The target was a bacterial (2Fe-2S)-binding protein.

Target sequence: MPKIEAETANGTVAFEAPKGNKLVLAIEDAGIDILHRCGGNARCTTCRVEILAGDPGEMGELERDRLAMESELADNVRLSCQIHINDDLKVRVINQASVRGMDAGPRPLED

Starting minibinder sequence: SIIEDLFYDFAREYKENGKESATKLDFIDDFWEYAEKYLRARGLEIEDYFDEIDRVKKEKSEEIDELLDEIRRR

A model of the two together, with the target as the first chain:
Amino acid sequence: MPKIEAETANGTVAFEAPKGNKLVLAIEDAGIDILHRCGGNARCTTCRVEILAGDPGEMGELERDRLAMESELADNVRLSCQIHINDDLKVRVINQASVRGMDAGPRPLED
Amino acid sequence: SIIEDLFYDFAREYKENGKESATKLDFIDDFWEYAEKYLRARGLEIEDYFDEIDRVKKEKSEEIDELLDEIRRR
């Protein structure tokens, strides 16, 4: 079972997630308040994470186009709602509801 | 359009209340919350406005940059 290590504002959280699971949901289910304001539709970038280690898989056209619209993103940023976990990953959660002072948004749909 | 009206209303508030450290992504993330709350209060679904939101963000990209520069100069 893939092991995920997520750096958060409150420290590093390690958890396991089934292969094929949507990364944003695995992060939320681990108790991390990652933002997903558009509901996981790749129409915002609030669910963005940095990939620190591991292979998050290929970027789809929607994710690529959305990230290209933002000029200030680091090269290792991915949209966690567009990543399906394949193997171990280390990520940094960029946006947390408690840090931003807002509601995380509608829970993304499972695939 | 409703999203354009929301953009101008939100931008006006953001000029007064936005943090000097705010990035363009911060503005856009905050605008998402503002718009979703407004639409939900009127019984509307944010999903029906995704394309309009994208259009407004693209058309107003320079206005956002100017707004953030003004905040940083305060």
């Amino acid at each position: 079972m893939p092991k995920i290590e997520a750096e958060t504002a409150n420290g590093t959280v390690a958890f396991e997630a089934p292969k094929g699971n949507k990364l944003v949901l695995a992060i939320e289910d681990a108790g991390i308040d990652i933002l997903h304001r558009c509901g996981g539709n790749a129409r915002c970038t609030t669910c963005r994470v940095e990939i620190l280690a591991g292979d998050p898989g290929e970027m789809g056209e929607l994710e690529r186009d959305r990230l290209a619209m933002e000029s200030e993103l680091a090269d290792n940023v991915r949209l966690s709602c567009q990543i399906h976990i394949n193997d171990d990953l280390k990520v940094r959660v960029i946006n947390q509801a408690s840090v931003r002072g807002m509601d995380a948004g509608p829970r993304p749909l499972e695939d | 359009s409703i999203i354009e009206d929301l953009f101008y209303d939100f931008a006006r508030e953001y000029k007064e209340n936005g943090k000097e450290s705010a990035t363009k992504l911060d503005f856009i993330d905050d605008f998402w919350e503002y718009a979703e709350k407004y639409l939900r209060a009127r019984g509307l679904e944010i999903e029906d406005y995704f394309d309009e939101i994208d259009r407004v963000k693209k058309e107003k990209s320079e206005e956002i940059d100017e707004l953030l520069d003004e905040i940083r100069r305060r």

All structures and binding outcomes here were computed, and none was measured.

## Candidate 1: E33Q

With E33Q, which removed a negative charge from the binder's second helix, predicted binding was weaker. Neither this candidate nor the starting design could be placed reliably on the target, so no contact explained the difference. The starting design remained the current lead.

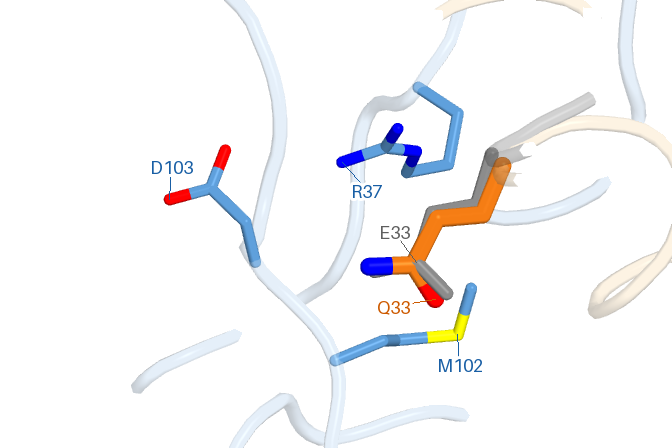
E33Q near target Arg37, Met102 and Asp103, with the old side chain in gray, the new one in orange and target residues in blue. These views use one predicted model apiece and draw its polar contacts as dashes; only those that persist from model to model count as bonds in the text.

## Candidate 2: L25G, D26L

L25G and D26L together were expected to hurt binding. They replaced a helix-friendly leucine with flexible glycine and an acid with a hydrophobe, both in helix 2. The binder's position stayed uncertain, leaving the cause unknown, and both were dropped.

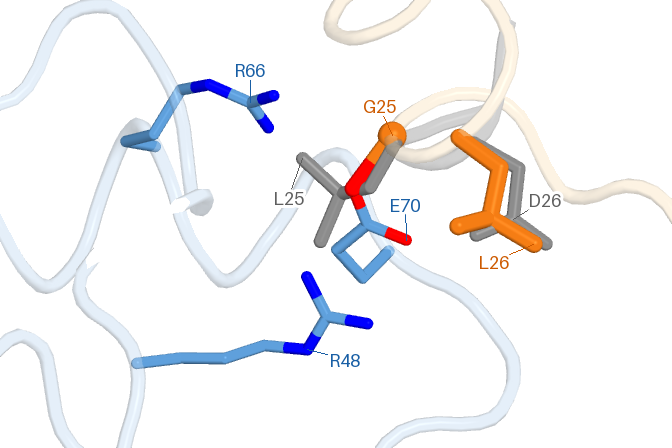
L25G and D26L near target Arg48, Arg66 and Glu70, with the old binder overlaid on the new pose.

## Candidate 3: I28V, D29S

The pair I28V and D29S was predicted to diminish binding. It shortened neighboring side chains in helix 2 and removed a negative charge. Again there were no trustworthy contacts to interpret, and the starting design stayed in place.

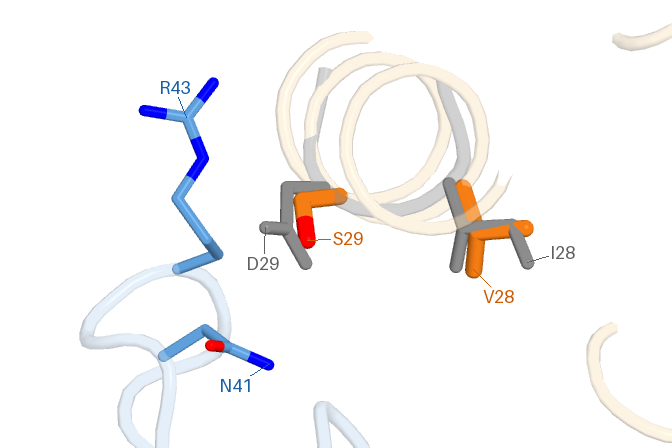
I28V and D29S near target Asn41 and Arg43, with the old binder overlaid on the new pose.

## Candidate 4: F50W, K57R

F50W and K57R, both in helix 3, made predicted binding stronger, and a well-defined complex emerged. The binder's Trp50 rested against the target's Asn41 and Arg43, while its Arg57 formed a salt bridge with target Glu70, despite lying near the positive Arg66. A broader ring and a new ion pair could each have helped anchor the helix. This became the current lead.

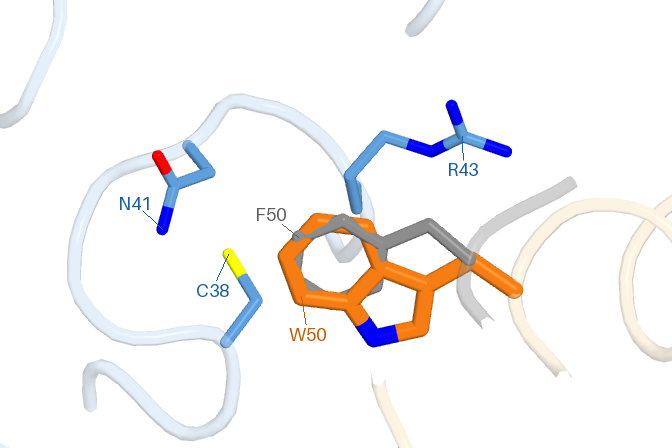
F50W beside target Cys38, Asn41 and Arg43.

## Candidate 5: E33Q, E36A

Combining E33Q with E36A left predicted binding far weaker. In the current lead, the binder's Glu33 lay against target Arg37 and Met102, and its Glu36 formed a salt bridge with that arginine. Neutralizing both probably left Arg37 without a charge partner, and the complex became uncertain. The pair was discarded.

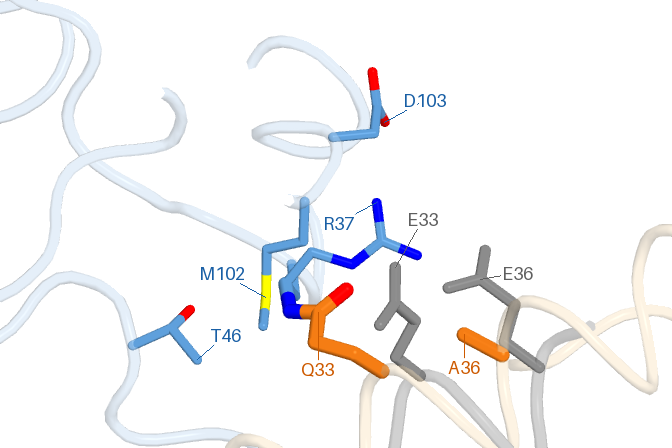
E33Q and E36A near target Arg37, Thr46, Met102 and Asp103.

## Candidate 6: D26Q, E33M, E36D, W50Y

D26Q, E33M, E36D and W50Y were together expected to hurt binding greatly. They removed the charge that paired with target Arg100, altered both side chains facing target Arg37, and shrank the ring against target Asn41 and Arg43. No dependable binding arrangement survived. With so many sites disturbed, no single mutation could be blamed, and none was kept.

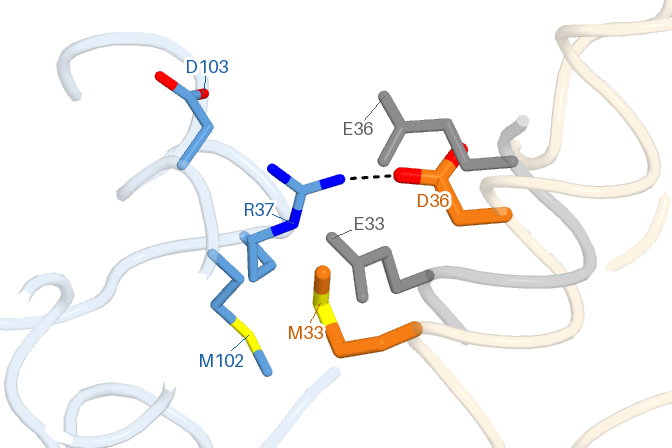
E33M and E36D near target Arg37, Met102 and Asp103.

## Candidate 7: D29N, E36V

Predicted binding was much weaker with D29N and E36V. The binder's Asp29 had touched target Thr46 and formed salt bridges with Arg48 and Arg100, while its Glu36 had paired with target Arg37. Asparagine keeps aspartate's shape but not its charge, and valine is nonpolar, so lost ion pairs plausibly explained why the binder no longer settled. The current lead stood.

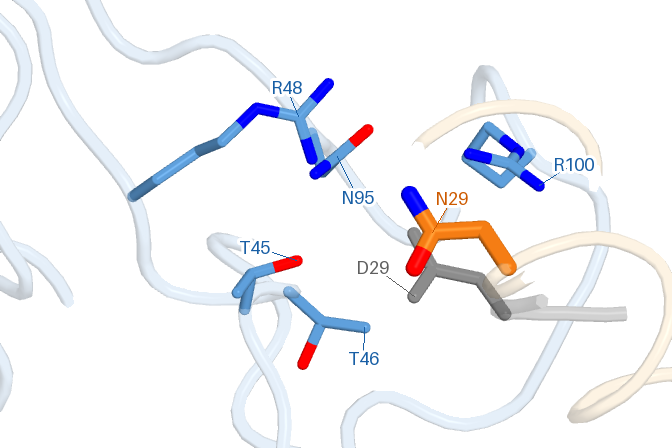
D29N near target Thr45, Thr46, Arg48 and Arg100.

## Candidate 8: R57K

Restoring the original lysine with R57K was predicted to diminish binding. Arg57 had bridged to target Glu70, and with lysine the binder's placement became unreliable, even though its Trp50 remained. Arginine therefore contributed in this background, perhaps through its longer reach, and it was retained.

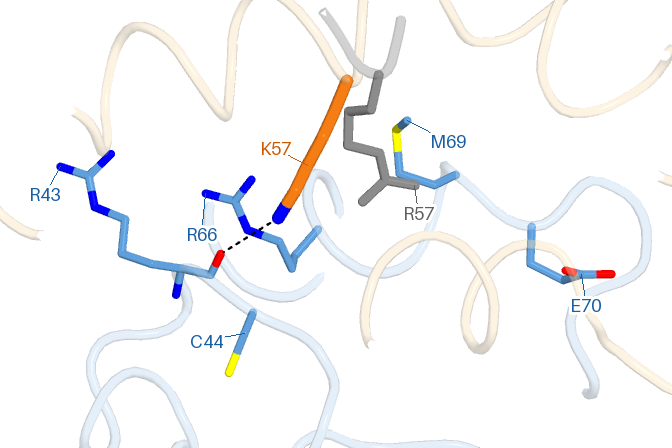
R57K near target Arg66, Met69 and Glu70.

## Candidate 9: I28P, D54S

With I28P and D54S came weaker predicted binding. The binder's Ile28 had only grazed target Glu70, but proline tends to disrupt a helix. Its Asp54 had formed salt bridges with target Arg43 and Arg66 and touched Met69, and serine cannot supply that charge. Either mutation might have unsettled the complex, and neither was carried forward.

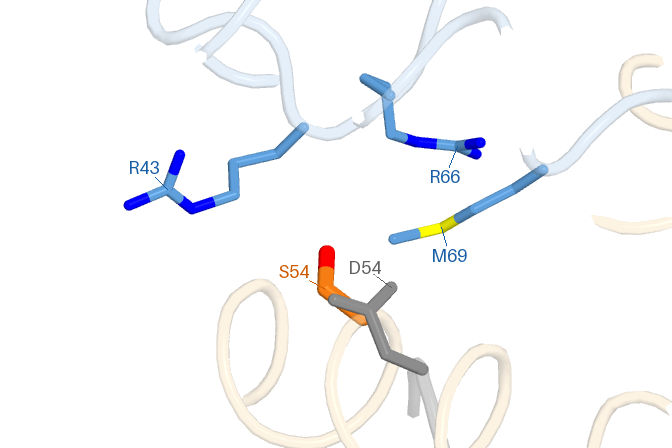
D54S near target Arg43, Arg66 and Met69.

## Candidate 10: D30W, D51Q

D30W plus D51Q was predicted to diminish binding sharply. The binder's Asp30 had paired with target Arg100, and its Asp51 with target Arg43. Neutral replacements, one very bulky, gave up salt bridges on both contacting helices, a likely reason that no clear complex remained. The current lead kept both aspartates.

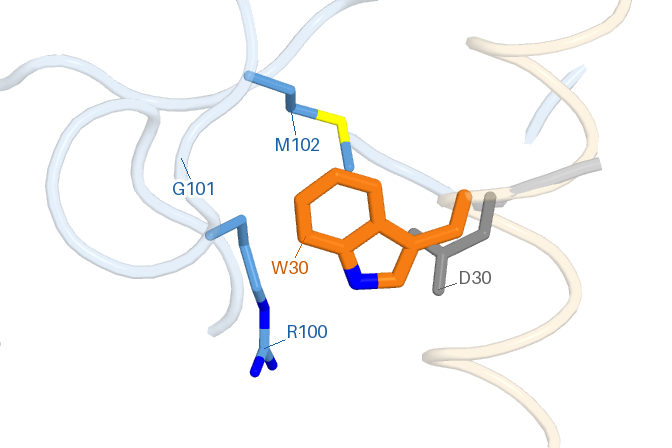
D30W near target Arg100, Gly101 and Met102.

## Candidate 11: E33Y, E36D

E33Y and E36D made predicted binding far stronger. Their partners were unchanged: the binder's Tyr33 lay against target Arg37 and Met102, and its Asp36 kept the salt bridge to Arg37. An aromatic ring offers arginine and methionine a broad surface, so a better fit was a reasonable explanation, although the mutations' separate effects were unknown. Both entered the current lead.

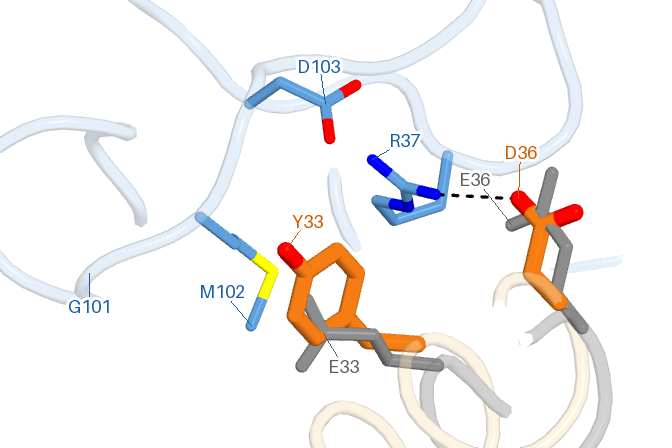
E33Y and E36D beside target Arg37, Gly101, Met102 and Asp103.

## Candidate 12: K58M, E62G

K58M with E62G, both in helix 3, was expected to help binding. The binder's Met58 touched target Met69, as Lys58 had, and may have been a more suitable nonpolar neighbor. Binder position 62 had no lasting contact before or after, so its role was unexplained. The pair was carried forward.

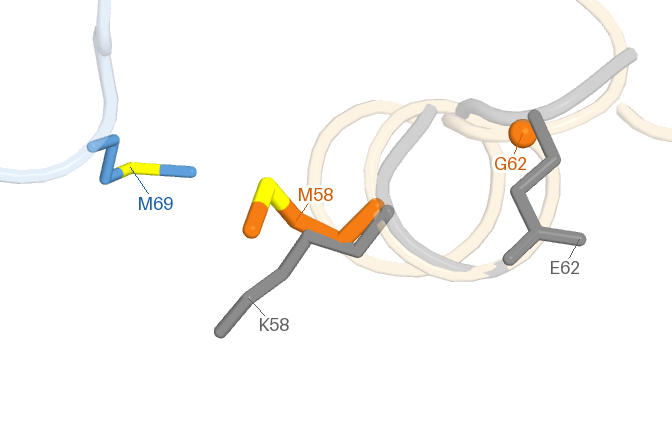
K58M and E62G, shown with target Met69.

## Candidate 13: D29T, R57K

D29T and R57K left predicted binding about the same. The binder's Thr29 gave up the salt bridges to target Arg48 and Arg100, instead nestling against Thr46, Arg100 and Met102. Its Lys57 kept the bridge to target Glu70, so lysine could serve in this background. The binder's Trp32 also reached target Arg43 and its Trp50 reached Cys38, while its Met58 left target Met69. New packing may have offset the losses, and the current lead was unchanged.

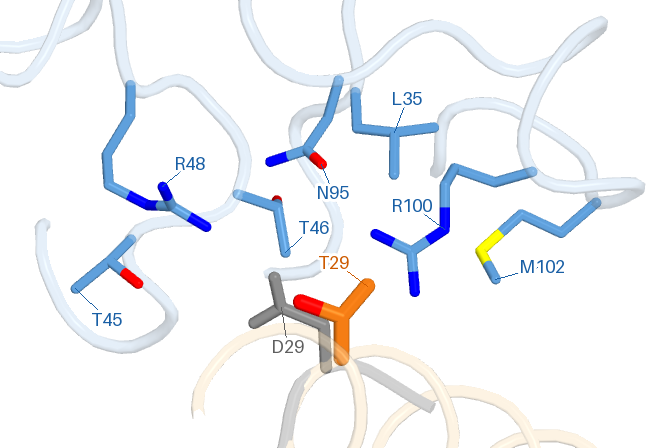
D29T near target Thr46, Arg48, Arg100 and Met102.

## Candidate 14: L6A, T23S, W32Q, L67I

The set L6A, T23S, W32Q and L67I was predicted to boost binding. Of these binder positions, only 32 consistently met the target. Trp32 had pressed against target Arg37, Cys38 and Cys44, whereas Gln32 merely brushed Arg43 and Cys44. Meanwhile, the binder's Trp50 traded target Asn41 for Cys38. Less bulk may have let this target loop fit more comfortably, but W32Q was not tested alone. All four joined the current lead.

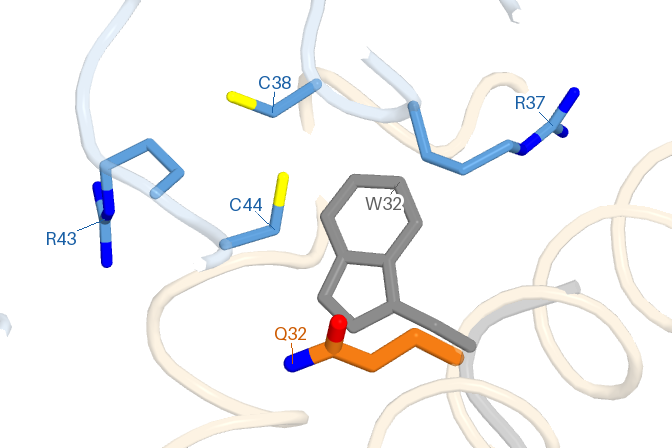
W32Q beside target Arg37, Cys38, Arg43 and Cys44.

## Candidate 15: K15A, Q32Y, V56I, R57L

After K15A, Q32Y, V56I and R57L, predicted binding was far weaker. The binder's Tyr32 packed against target Arg43 and Cys44 and hydrogen-bonded to the Arg43 backbone. Its Leu57 lost the salt bridge to target Glu70 and only skimmed Met69, while its positions 15 and 56 stayed out of steady contact.

Elsewhere, the binder's Lys24 and Leu25 gained backbone hydrogen bonds to target Glu70. Its Asp26 and Asp29 let go of target Arg100, with Asp26 turning to Arg48. These mixed changes did not clearly explain so large a drop, and the set was discarded.

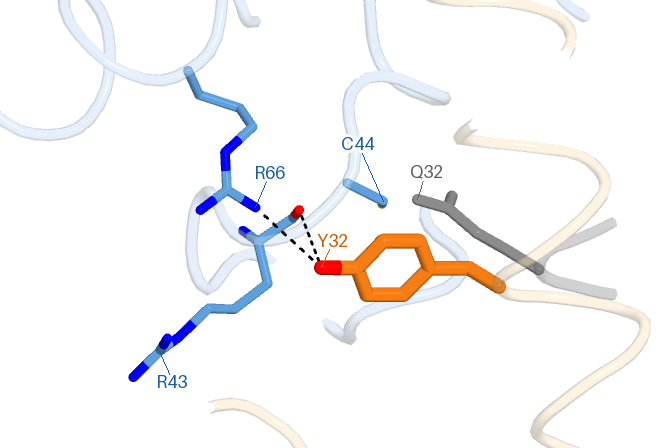
Q32Y beside target Arg43, Cys44 and Arg66.

## Candidate 16: R57A

R57A alone was predicted to boost binding. Alanine made no steady contact, giving up the salt bridge to target Glu70 but also ending the close approach to the positive Arg66. The binder's Lys24 gained a backbone hydrogen bond to target Glu70, and its Leu25 settled against target Thr45 and Met69. Its Asp26 and Asp29 released target Arg100.

Relief of repulsion and room for helix 2 to reseat may have outweighed the lost bridges. Removing the charge was no guarantee, since candidate 15 had done so too, with a larger side chain and other mutations. The alanine variant became the current lead.

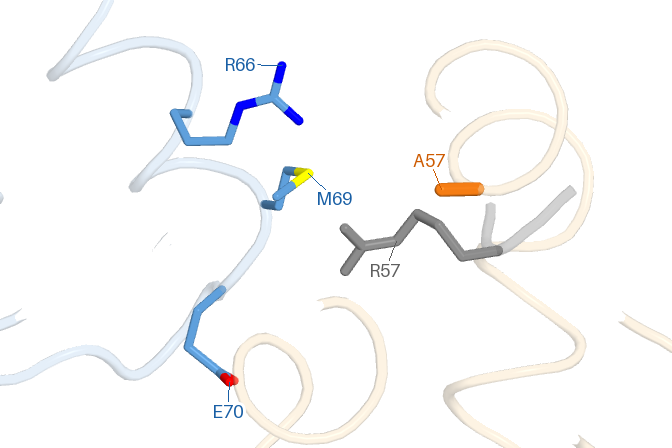
R57A near target Arg66, Met69 and Glu70.

## Candidate 17: L25Q, D54E

L25Q and D54E were expected to hurt binding. The binder's Leu25 had fitted among target Thr45, Arg48, Met69, Glu70 and Leu73. Glutamine hydrogen-bonded to Thr45 but lost the Met69 contact and the backbone hydrogen bond to Glu70. The binder's Glu54 kept the bridges to target Arg43 and Arg66 and touched Met69.

Helix 2 also shifted, its Lys24 losing the bond to target Glu70, its Ile28 leaving target Met69, and its Asp26 returning from target Arg48 to Arg100. A polar group in a partly greasy site seemed the likelier cause, though it was not isolated. Neither mutation was kept.

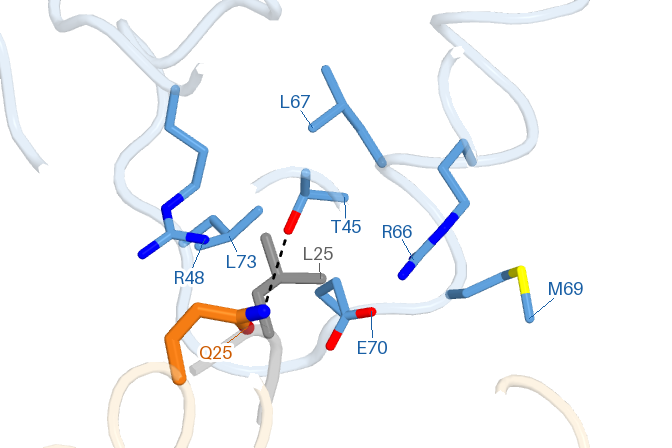
L25Q among target Thr45, Arg48, Met69, Glu70 and Leu73.

## Candidate 18: D29Y, D36E

D29Y together with D36E made predicted binding much weaker, and the binder could no longer be placed with confidence. Its Asp29 had hydrogen-bonded to the target's Thr45 side chain and the Thr45 and Thr46 backbone, and had bridged to Arg48. Tyrosine was probably too large for that niche. Glu36 retained the charge that had paired with target Arg37, though its extra length might also have mattered. The current lead held.

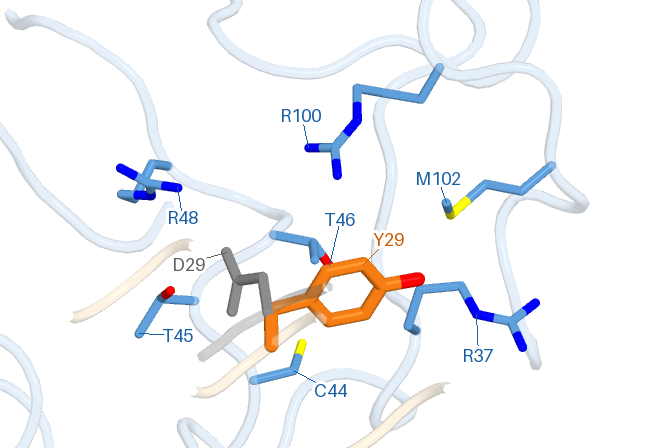
D29Y near target Thr45, Thr46, Arg48 and Arg100.

## Candidate 19: D26L, A57R

With D26L and A57R, predicted binding was weaker. The binder's Leu26 leaned on target Arg100 in place of the salt bridge to Arg48, and its Arg57 regained both the Glu70 bridge and the repulsive neighbor Arg66. Its Asp29 paired with target Arg100 again, but its Leu25 lost target Thr45 and Arg48, and its Lys24 switched from target Glu70 to Glu72. This partial reversal of candidate 16 suggested that arginine favored a poorer seating of helix 2, although D26L may have contributed. Both were dropped.

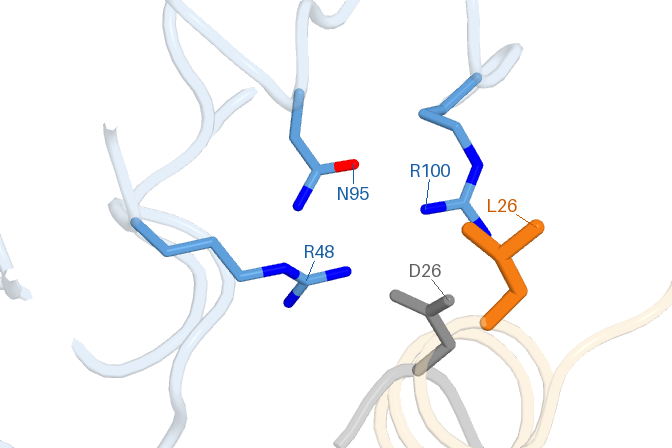
D26L near target Arg48, Asn95 and Arg100.

## The final design

Candidate 16 was the best overall, with a confidently modelled interface and far stronger predicted binding than the starting design. It carried L6A, T23S, W32Q, E33Y, E36D, F50W, K57A, K58M, E62G and L67I.

Final sequence: SIIEDAFYDFAREYKENGKESASKLDFIDDFQYYADKYLRARGLEIEDYWDEIDRVAMEKSGEIDEILDEIRRR

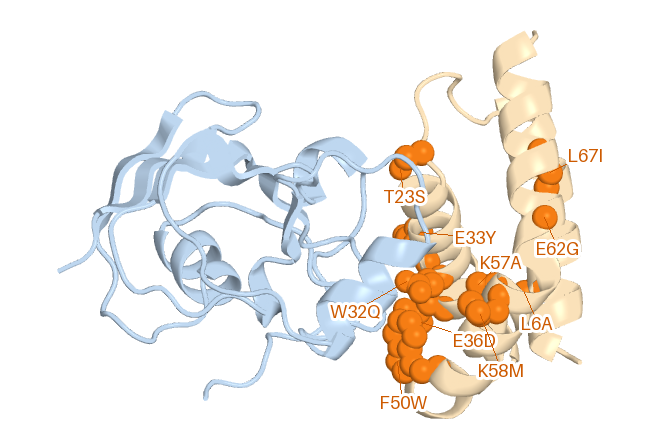
The whole final complex, with the target in pale blue, the binder in pale orange and side chains that differ from the start as orange spheres.

The predictions favored acidic side chains on binder helices 2 and 3, facing the target's arginines. Asp26 and Asp29 met target Arg48, Asp30 met Arg100, Asp36 met Arg37, Asp51 met Arg43, and Asp54 met both Arg43 and Arg66. Binder position 29 suited a small polar residue able to fit against target Thr45 and Thr46, with threonine tolerated in one background.

Nonpolar and aromatic packing completed the favored interface. The binder's Leu25 and Ile28 covered target Met69, with Leu25 also reaching Leu73, while the backbone of its Lys24 and Leu25 bonded to target Glu70. Its Tyr33 lay against target Arg37 and Met102, and its Trp50 against Cys38 and Arg43. Smaller residues were preferred at two binder positions: glutamine at 32, bonding to the target's Arg43 backbone, and alanine at 57 once the rest of the interface was established.

The predictions argued against stripping the acidic charges, placing large rings at binder positions 29 or 30, making position 25 polar, putting proline in helix 2, or restoring a positive charge beside target Arg66. Most of these cautions came from combined mutations, so they were less certain than the preference for alanine over arginine at 57, which was tested alone.